# Interface mutations in an antibody Fv designed against a bacterial transporter

The starting design is an antibody Fv that sits on a largely helical surface of a bacterial transporter, whose sequence here may represent a single domain.

Target: MSEKQSADPMHGMTLEKILQALVEHFGWPELGRRIAIRCFNHEPSIKSSLVFLRRTPWARSQVEALFVEMKTRPQRPAAKDERPRLFVPKPR

Starting design: VH: EVQLVQSGAEVKKPGESLKISCKGSGYTGTKYWMGWVRQMPGKGLEWMGYIFPSISLTRYSEKFKVQVTISADKSISTAYLQWSSLKASDTAMYYCARNQKIGFRSPVFAVWGQGTLVTVSS VL: DIVMTQTPLSLSVTPGQPASISCRSSQSLLSDYGDSYLHWYLQKPGQSPQLLIYEASNRFSGVPDRFSGSGSGTDFTLKISRVEAEDVGVYYCMQNGGESWTFGQGTKVEIK

Predicted structure:
């Protein structure tokens, strides 16, 4: 195993766990919009999508890329505009 | 409108290293496949491998997986094909290609670079 | 790897006559949704490959309607209803359904 994979957000993730996380985060309609493949846009389910993705390397690559993007993007504190507006205590 | 422009022809000696490039333009984003195809003089097309730049995920055909390295710099929309030690048998034309999205279909490689001729003379 | 076998490897055609090229794959290229992972390319002399037909039977944008593709599973055919001088070159079938992608050996089409 290359050391690049140990720093990868996908390290230790099965395809099923990746797909479950994507569906939980986006839902099927948005997932199908972001990745325009049949298994996400025609009667989608975890089971049918796993069957297709395990057999279809080009589609699996897109799913993996979206997952990496999701894991490396959302913590940007664009939160920056939603960060808690804590009172900085005035030194008395 | 999508275009691929490859680096220029190379004349090298056996044992030298080489890295050739394929720069894309006319699109944004990194969620596409870039592939490399070899054509030896007078011979057919051979798929070498491809990269999905957003995660640098590479796949090689078995014939090429230990012979070359495919990489990309997604910040400049550029894919690379690299040899650590060239052989005379590496003399060939090398094409890059990029997919074009058509519906929900498999990736369709409709955009091709002009080719890079690599000559390795002993 | 999926082996792609083209026949014939060379074809000499009188202008205006039809041409037919066969491509056979060692494994089925039919997807779970009925799509075919089979594509046809033409490489004209001195040029990069260009896409003609995608997913067995769909003409790519700008490709004349004298080109047609057919077939499913393991057997595919490219037909040119009336060969013209600009159709000279090497035709390749290509599959993207397997773990590795592969081309056929090529069929050289010449004008007699």
């Amino acid at each position: 195993m290359s050391e690049k994979q140990s720093a990868d957000p996908m390290h230790g993730m099965t395809l099923e766990k990746i797909l479950q996380a994507l569906v939980e985060h986006f839902g099927w309609p948005e997932l199908g919009r972001r990745i325009a493949i049949r298994c996400f846009n025609h009667e989608p389910s975890i089971k049918s999508s796993l069957v297709f993705l395990r057999r279809t390397p080009w589609a699996r690559s897109q799913v993996e890329a979206l997952f990496v993007e999701m894991k490396t993007r959302p913590q940007r504190p664009a939160a920056k505009d939603e960060r808690p507006r804590l009172f900085v205590p005035k030194p008395r | 409108e999508v275009q691929l422009v490859q680096s220029g022809a190379e004349v090298k000696k056996p044992g030298e290293s080489l890295k050739i490039s394929c720069k894309g333009s006319g699109y944004t984003g990194t969620k596409y496949w870039m592939g490399w195809v070899r054509q030896m003089p007078g011979k057919g097309l051979e798929w070498m491998g491809y990269i999905f730049p957003s995660i640098s995920l590479t796949r090689y055909s078995e014939k090429f997986k230990v012979q070359v390295t495919i990489s990309a710099d997604k910040s400049i929309s550029t894919a690379y094909l690299q040899w650590s030690s060239l052989k005379a048998s590496d003399t060939a034309m090398y094409y890059c290609a990029r997919n074009q999205k058509i519906g929900f279909r498999s990736p369709v490689f409709a955009v091709w670079g002009q080719g890079t001729l690599v000559t390795v003379s002993s | 790897d999926i082996v792609m076998t083209q026949t014939p490897l060379s074809l000499s055609v009188t202008p205006g006559q039809p041409a037919s090229i066969s491509c056979r794959s060692s494994q089925s290229l039919l997807s779970d949704y009925g799509d075919s992972y089979l594509h046809w390319y033409l490489q004209k002399p001195g040029q990069s490959p260009q896409l003609l037909i995608y997913e067995a039977s769909n003409r790519f944008s700008g490709v004349p309607d004298r080109f047609s593709g057919s077939g499913s599973g393991t057997d595919f055919t490219l037909k040119i209803s009336r060969v013209e001088a600009e159709d000279v070159g090497v035709y390749y079938c290509m599959q993207n359904g397997g773990e590795s992608w592969t081309f056929g050996q090529g069929t050289k089409v010449e004008i007699k």

All structures and binding effects are computed predictions, with no experimental measurement behind them. Numbering is sequential along each chain. Binder residues are marked heavy or light, and all others belong to the target.

Target Trp58 lies at the centre, against heavy Trp33, Ser106 and Pro107 and light Tyr37. Heavy Phe104 and light Tyr33 cover the region around target Arg38. Light Asp32, Asp35 and Glu99 form salt bridges with target Arg55, Arg38 and Arg60, respectively. Each variant is made from, and compared with, the best design so far, called the reference.

## CDR-H3 and the surrounding loops

The first variant changes heavy arginine 59 to glutamate and heavy lysine 101 to tyrosine. The arginine grazes target Pro57 and Ser61, and the lysine grazes Ala36. This pair is predicted to underperform the reference by a wide margin. No reliable pose emerges, so contacts cannot explain the loss.

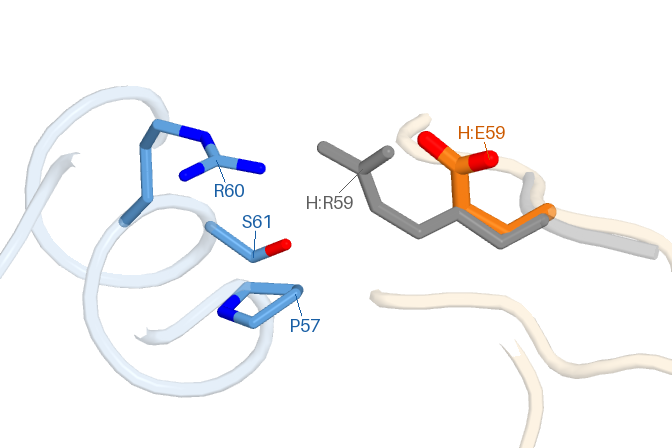
Heavy arginine 59 to glutamate, overlaid on the reference pose, with the old side chain gray, the new one orange and target Pro57, Arg60 and Ser61 blue. Here and below, any dashes link polar atoms that lie close in one sampled model; a bond that most other predictions lack is treated as absent in the text.

Heavy glycine 103 to proline alters a residue in marginal contact with target Ala36. Predicted affinity rises sharply, and this variant becomes the reference. Proline also only brushes Ala36, but the pose shifts: heavy Trp33 gains packing against target Ser61 and Ala65, and heavy Tyr50 hydrogen-bonds to Ser61, which heavy Leu57 releases. Proline may stiffen CDR-H3 in a favorable shape.

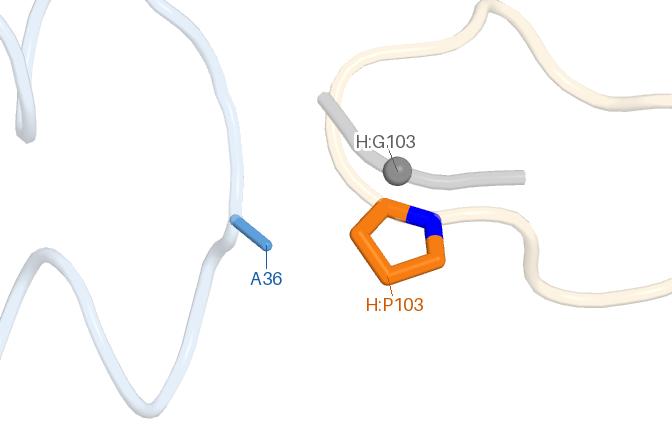
Heavy glycine 103 to proline, beside target Ala36.

Heavy proline 103 to tryptophan, next to target Ala36, is paired with light glutamate 99 to phenylalanine, which replaces the partner of target Pro57 and Arg60. The binder is predicted to hold the target far less firmly. Tryptophan packs against Ala36 and Glu82 through Pro84, while phenylalanine keeps Pro57 without the salt bridge. The pose shifts and heavy Tyr50 loses its hydrogen bond, suggesting that extra packing cannot replace the proline's geometry.

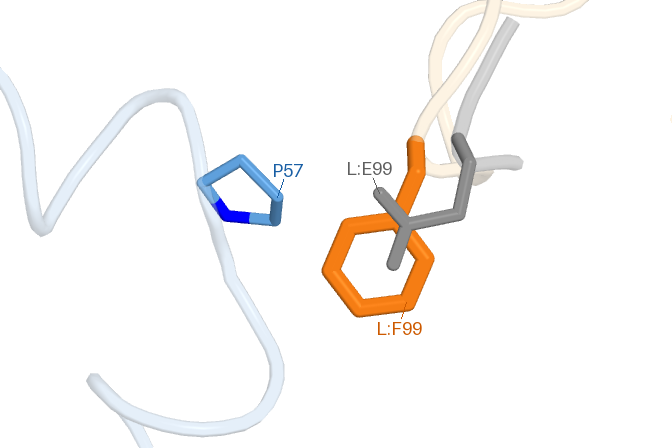
Light glutamate 99 to phenylalanine near target Pro57, with the old binder overlaid on the new pose.

The next variant changes heavy serine 106 to valine and light glycine 97 to methionine. The serine rests on target Trp58, and the glycine skims Arg55 and Pro57. The result is a large predicted loss for binding. The complex cannot be placed reliably; either larger side chain might crowd the interface.

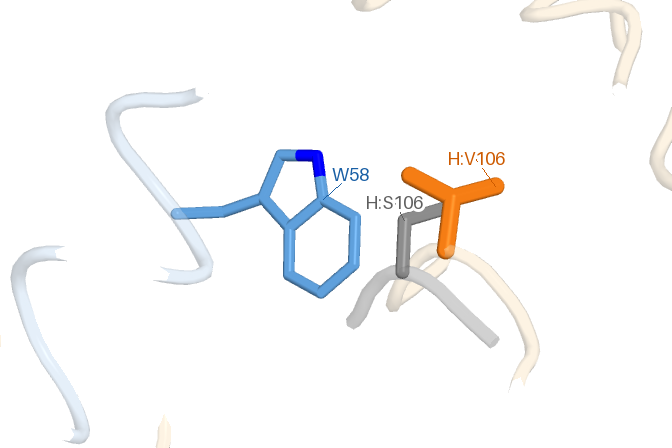
Heavy serine 106 to valine, beside target Trp58.

## CDR-H2 and the light-chain contacts

Heavy serine 56 to isoleucine accompanies light aspartate 35 to arginine. The serine brushes target Gln5, while the aspartate pairs with Arg38. Predicted affinity falls steeply. In a shifted pose, isoleucine grazes target Ser6 and arginine finds no stable partner. Reversing the charge opposite Arg38 is a likely cause, though it is not tested alone.

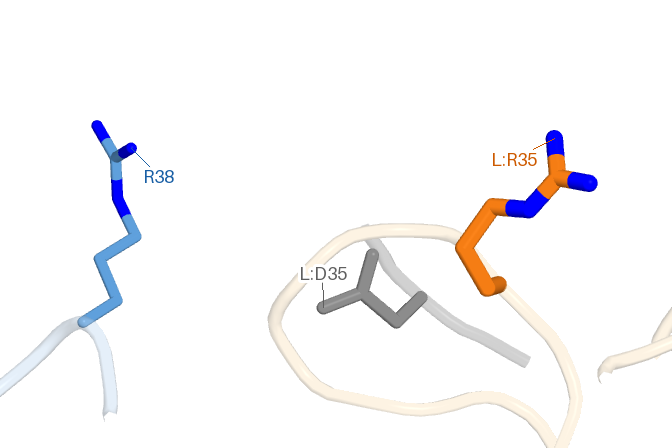
Light aspartate 35 to arginine, with target Arg38.

Heavy leucine 57 to isoleucine is combined with light glutamate 99 to aspartate. The leucine lies against target Glu64 and Ala65, and the glutamate engages Pro57 and Arg60. In predicted binding the variant roughly matches the reference, which is retained. Both new residues make only faint contacts, and the Arg60 salt bridge disappears. The shifted pose may compensate by bringing heavy Trp33 onto target Trp58 and heavy Arg59 onto target Pro57.

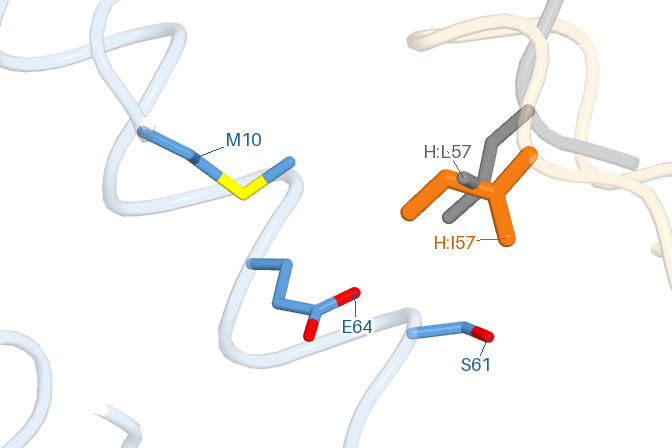
Heavy leucine 57 to isoleucine with target Met10, Ser61 and Glu64, the old binder overlaid on the new pose.

Heavy tyrosine 50 to glutamate and heavy leucine 57 to alanine replace, respectively, a hydrogen-bond partner of target Ser61 and a contact with Glu64 and Ala65. Modelled affinity falls. Neither new residue keeps a steady contact, and heavy Trp33 leaves target Gln62 and Ala65. The smaller side chains probably cover this helix less well.

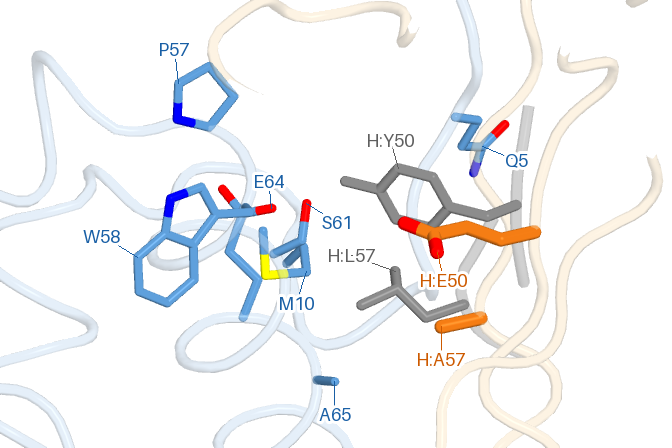
Heavy tyrosine 50 to glutamate and leucine 57 to alanine, with target residues including Ser61, Glu64 and Ala65.

Another variant changes heavy serine 106 to aspartate, at target Trp58, and light tyrosine 33 to isoleucine, where the ring meets target Arg38, Cys39 and Phe52. The binder is expected to hold the target much less firmly. No dependable pose is obtained. Burying a charge and removing an aromatic surface are both plausible costs.

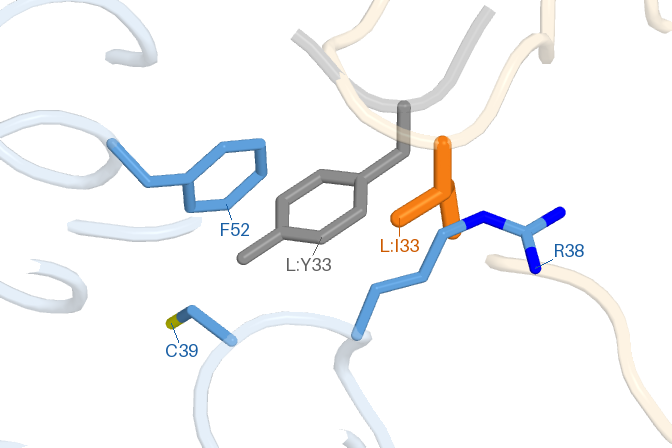
Light tyrosine 33 to isoleucine, overlaid on the reference pose with target Arg38, Cys39 and Phe52.

## CDR-H1 and CDR-H2 along the target helix

Heavy phenylalanine 52 to isoleucine comes with heavy serine 56 to glycine. The phenylalanine contacts target Ala65, and the serine just reaches Gln5. This is a predicted gain for binding, and both mutations enter the reference. Isoleucine packs against both Ser61 and Ala65, glycine has no stable contact, and heavy Trp33 trades target Ala65 for Trp58. The compact branched residue may fit the helix better, although glycine could also help the loop turn.

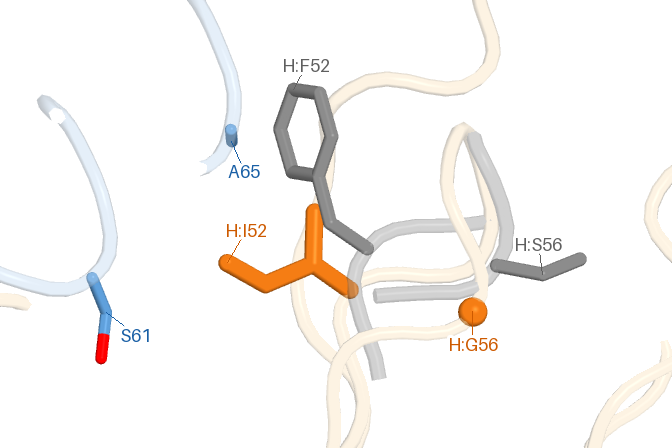
Heavy phenylalanine 52 to isoleucine and serine 56 to glycine, with target Ser61 and Ala65.

Heavy serine 54 to arginine lengthens a residue that lightly touches target Glu69. Predicted affinity stays about where it was, and the mutation is not kept. Arginine forms a salt bridge with Glu69 while heavy Lys31 loses its own, so one ion pair apparently replaces another.

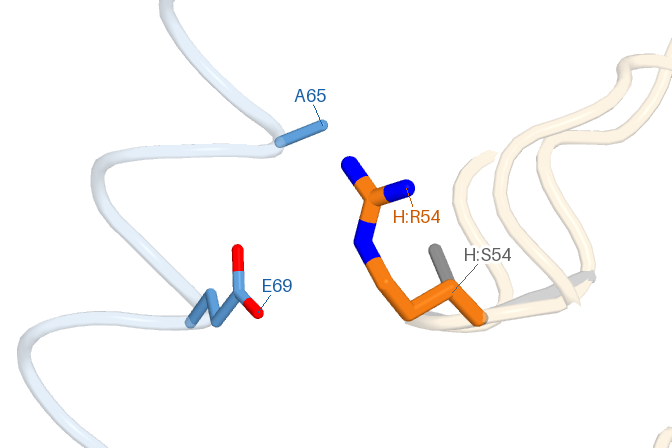
Heavy serine 54 to arginine, with target Ala65 and Glu69.

Heavy lysine 31 to tyrosine and light aspartate 35 to tyrosine replace the salt-bridge partners of target Glu69 and Arg38. The pair is predicted to fall far short of the reference. The heavy-chain tyrosine hydrogen-bonds to target Gln62, the light-chain tyrosine has no lasting contact, and the pose shifts. Loss of the acid facing Arg38 is again a possible cause.

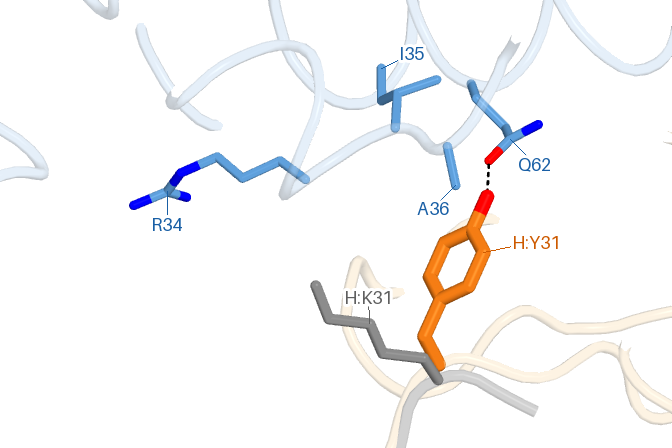
Heavy lysine 31 to tyrosine with target Arg34, Ile35, Ala36 and Gln62, the old binder overlaid on the new pose.

The binder is next modified through heavy glycine 29 to phenylalanine and heavy isoleucine 55 to valine. The glycine has no steady target contact, while the isoleucine lies on Ala65 and Val68. Computed affinity rises, and both mutations are carried forward. Valine keeps those contacts and adds Glu69, while phenylalanine stays off the target. Salt bridges to target Glu64 and Glu69 are lost. A closer fit may outweigh them, but an indirect effect of the phenylalanine is also possible.

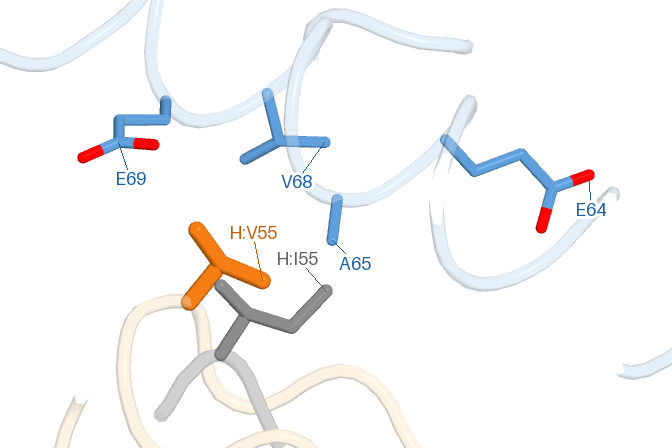
Heavy isoleucine 55 to valine, with target Glu64, Ala65, Val68 and Glu69.

## Around target Trp58, Arg38 and Arg55

Heavy tryptophan 33 to tyrosine and heavy serine 106 to leucine alter two neighbours of target Trp58; the former also covers Ser61 and Gln62. The modelled binder holds the target far less firmly. Tyrosine hydrogen-bonds to the Trp58 backbone without the earlier broad packing, while leucine still meets Trp58. The smaller ring, the bulkier leucine or both may be responsible.

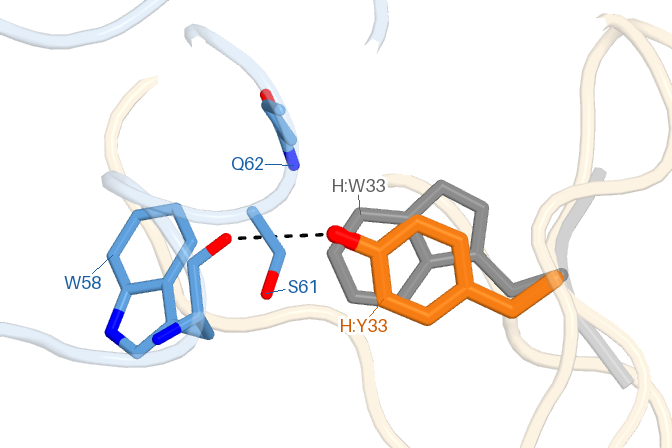
Heavy tryptophan 33 to tyrosine, with target Trp58, Ser61 and Gln62.

Heavy phenylalanine 104 to threonine is paired with heavy arginine 105 to glutamate. The phenylalanine covers target Ala36, Ile37, Arg38 and Asn41 and shares a backbone hydrogen bond with Ala36; the arginine sits near the like-charged Arg38. The pair is a predicted loss for binding. Glutamate packs against Ile37, Arg38 and Trp58 and hydrogen-bonds to the Arg38 backbone, but threonine makes no stable contact. Losing the ring probably costs more than relieving the repulsion returns.

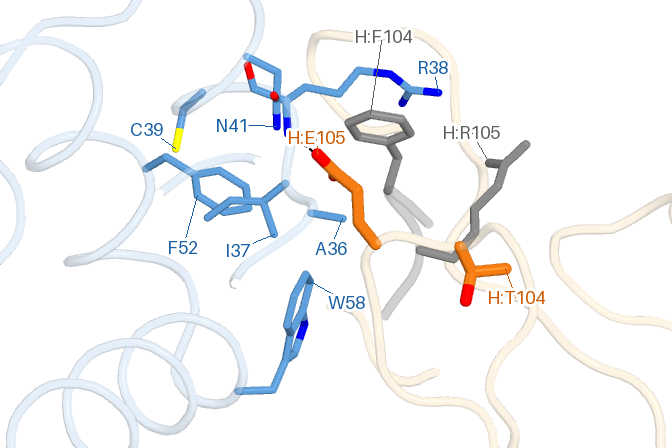
Heavy phenylalanine 104 to threonine and arginine 105 to glutamate, with target residues including Ala36, Ile37, Arg38 and Trp58.

Heavy valine 55 to isoleucine, facing target Ala65, Val68 and Glu69, accompanies heavy serine 106 to tyrosine, facing target Trp58. Predicted affinity falls sharply, and no trustworthy pose results. Because earlier references accommodate isoleucine here, crowding by the tyrosine is the likelier main cause.

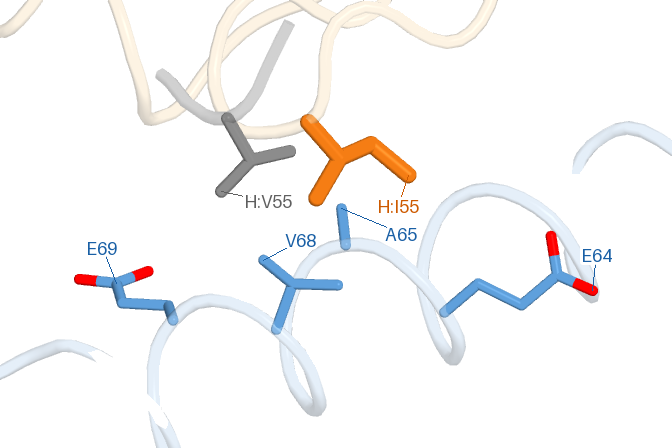
Heavy valine 55 to isoleucine, with target Glu64, Ala65, Val68 and Glu69.

Light aspartate 32 to asparagine neutralizes the salt-bridge partner of target Arg55. The variant is predicted to roughly match the reference and is not adopted. Asparagine only skims target Val51, Phe52 and Arg55, suggesting that this bridge contributes little.

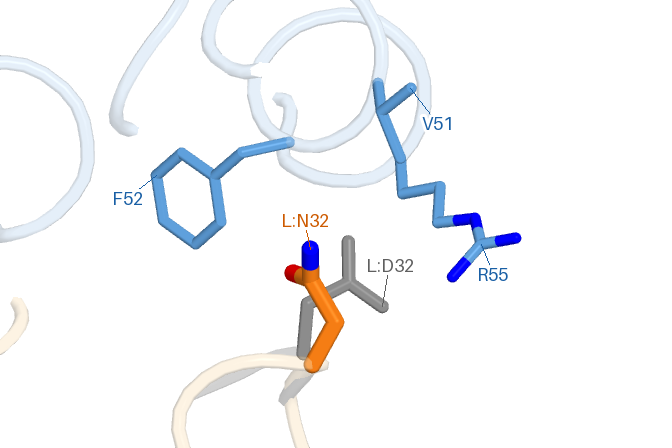
Light aspartate 32 to asparagine, with target Val51, Phe52 and Arg55.

## The whole interface

The best design carries five heavy-chain mutations: glycine 29 to phenylalanine, phenylalanine 52 to isoleucine, isoleucine 55 to valine, serine 56 to glycine and glycine 103 to proline. Its interface is confidently modelled, and its predicted binding is far better than that of the starting design.

Final design: VH: EVQLVQSGAEVKKPGESLKISCKGSGYTFTKYWMGWVRQMPGKGLEWMGYIIPSVGLTRYSEKFKVQVTISADKSISTAYLQWSSLKASDTAMYYCARNQKIPFRSPVFAVWGQGTLVTVSS VL: DIVMTQTPLSLSVTPGQPASISCRSSQSLLSDYGDSYLHWYLQKPGQSPQLLIYEASNRFSGVPDRFSGSGSGTDFTLKISRVEAEDVGVYYCMQNGGESWTFGQGTKVEIK

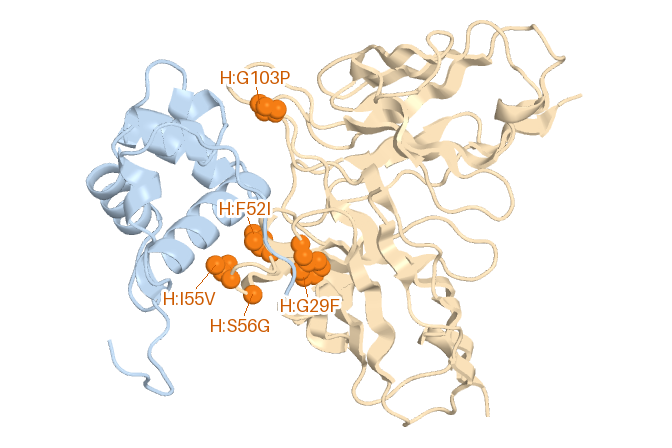
The final complex, with the target pale blue, the binder pale orange and side chains that differ from the start as orange spheres.

The predictions favor broad aromatic contacts: heavy Trp33 over target Trp58, Ser61 and Gln62, and heavy Phe104 and light Tyr33 around target Arg38, with light Asp35 supplying the opposite charge. Along the helix from Ser61 to Glu69, they favor a hydrogen-bonding tyrosine at heavy 50 and compact hydrophobic residues at heavy 52 and 55. In CDR-H3, they favor proline at heavy 103 and a small, neutral serine at heavy 106. Only the proline's benefit is isolated; the other preferences are inferred from paired mutations.

Salt bridges to target Arg55, Arg60 and Glu69 appear more dispensable. The changes to avoid, on these predictions, are shrinking the central aromatic side chains, removing the acid at light 35, and adding bulk or charge at heavy 106.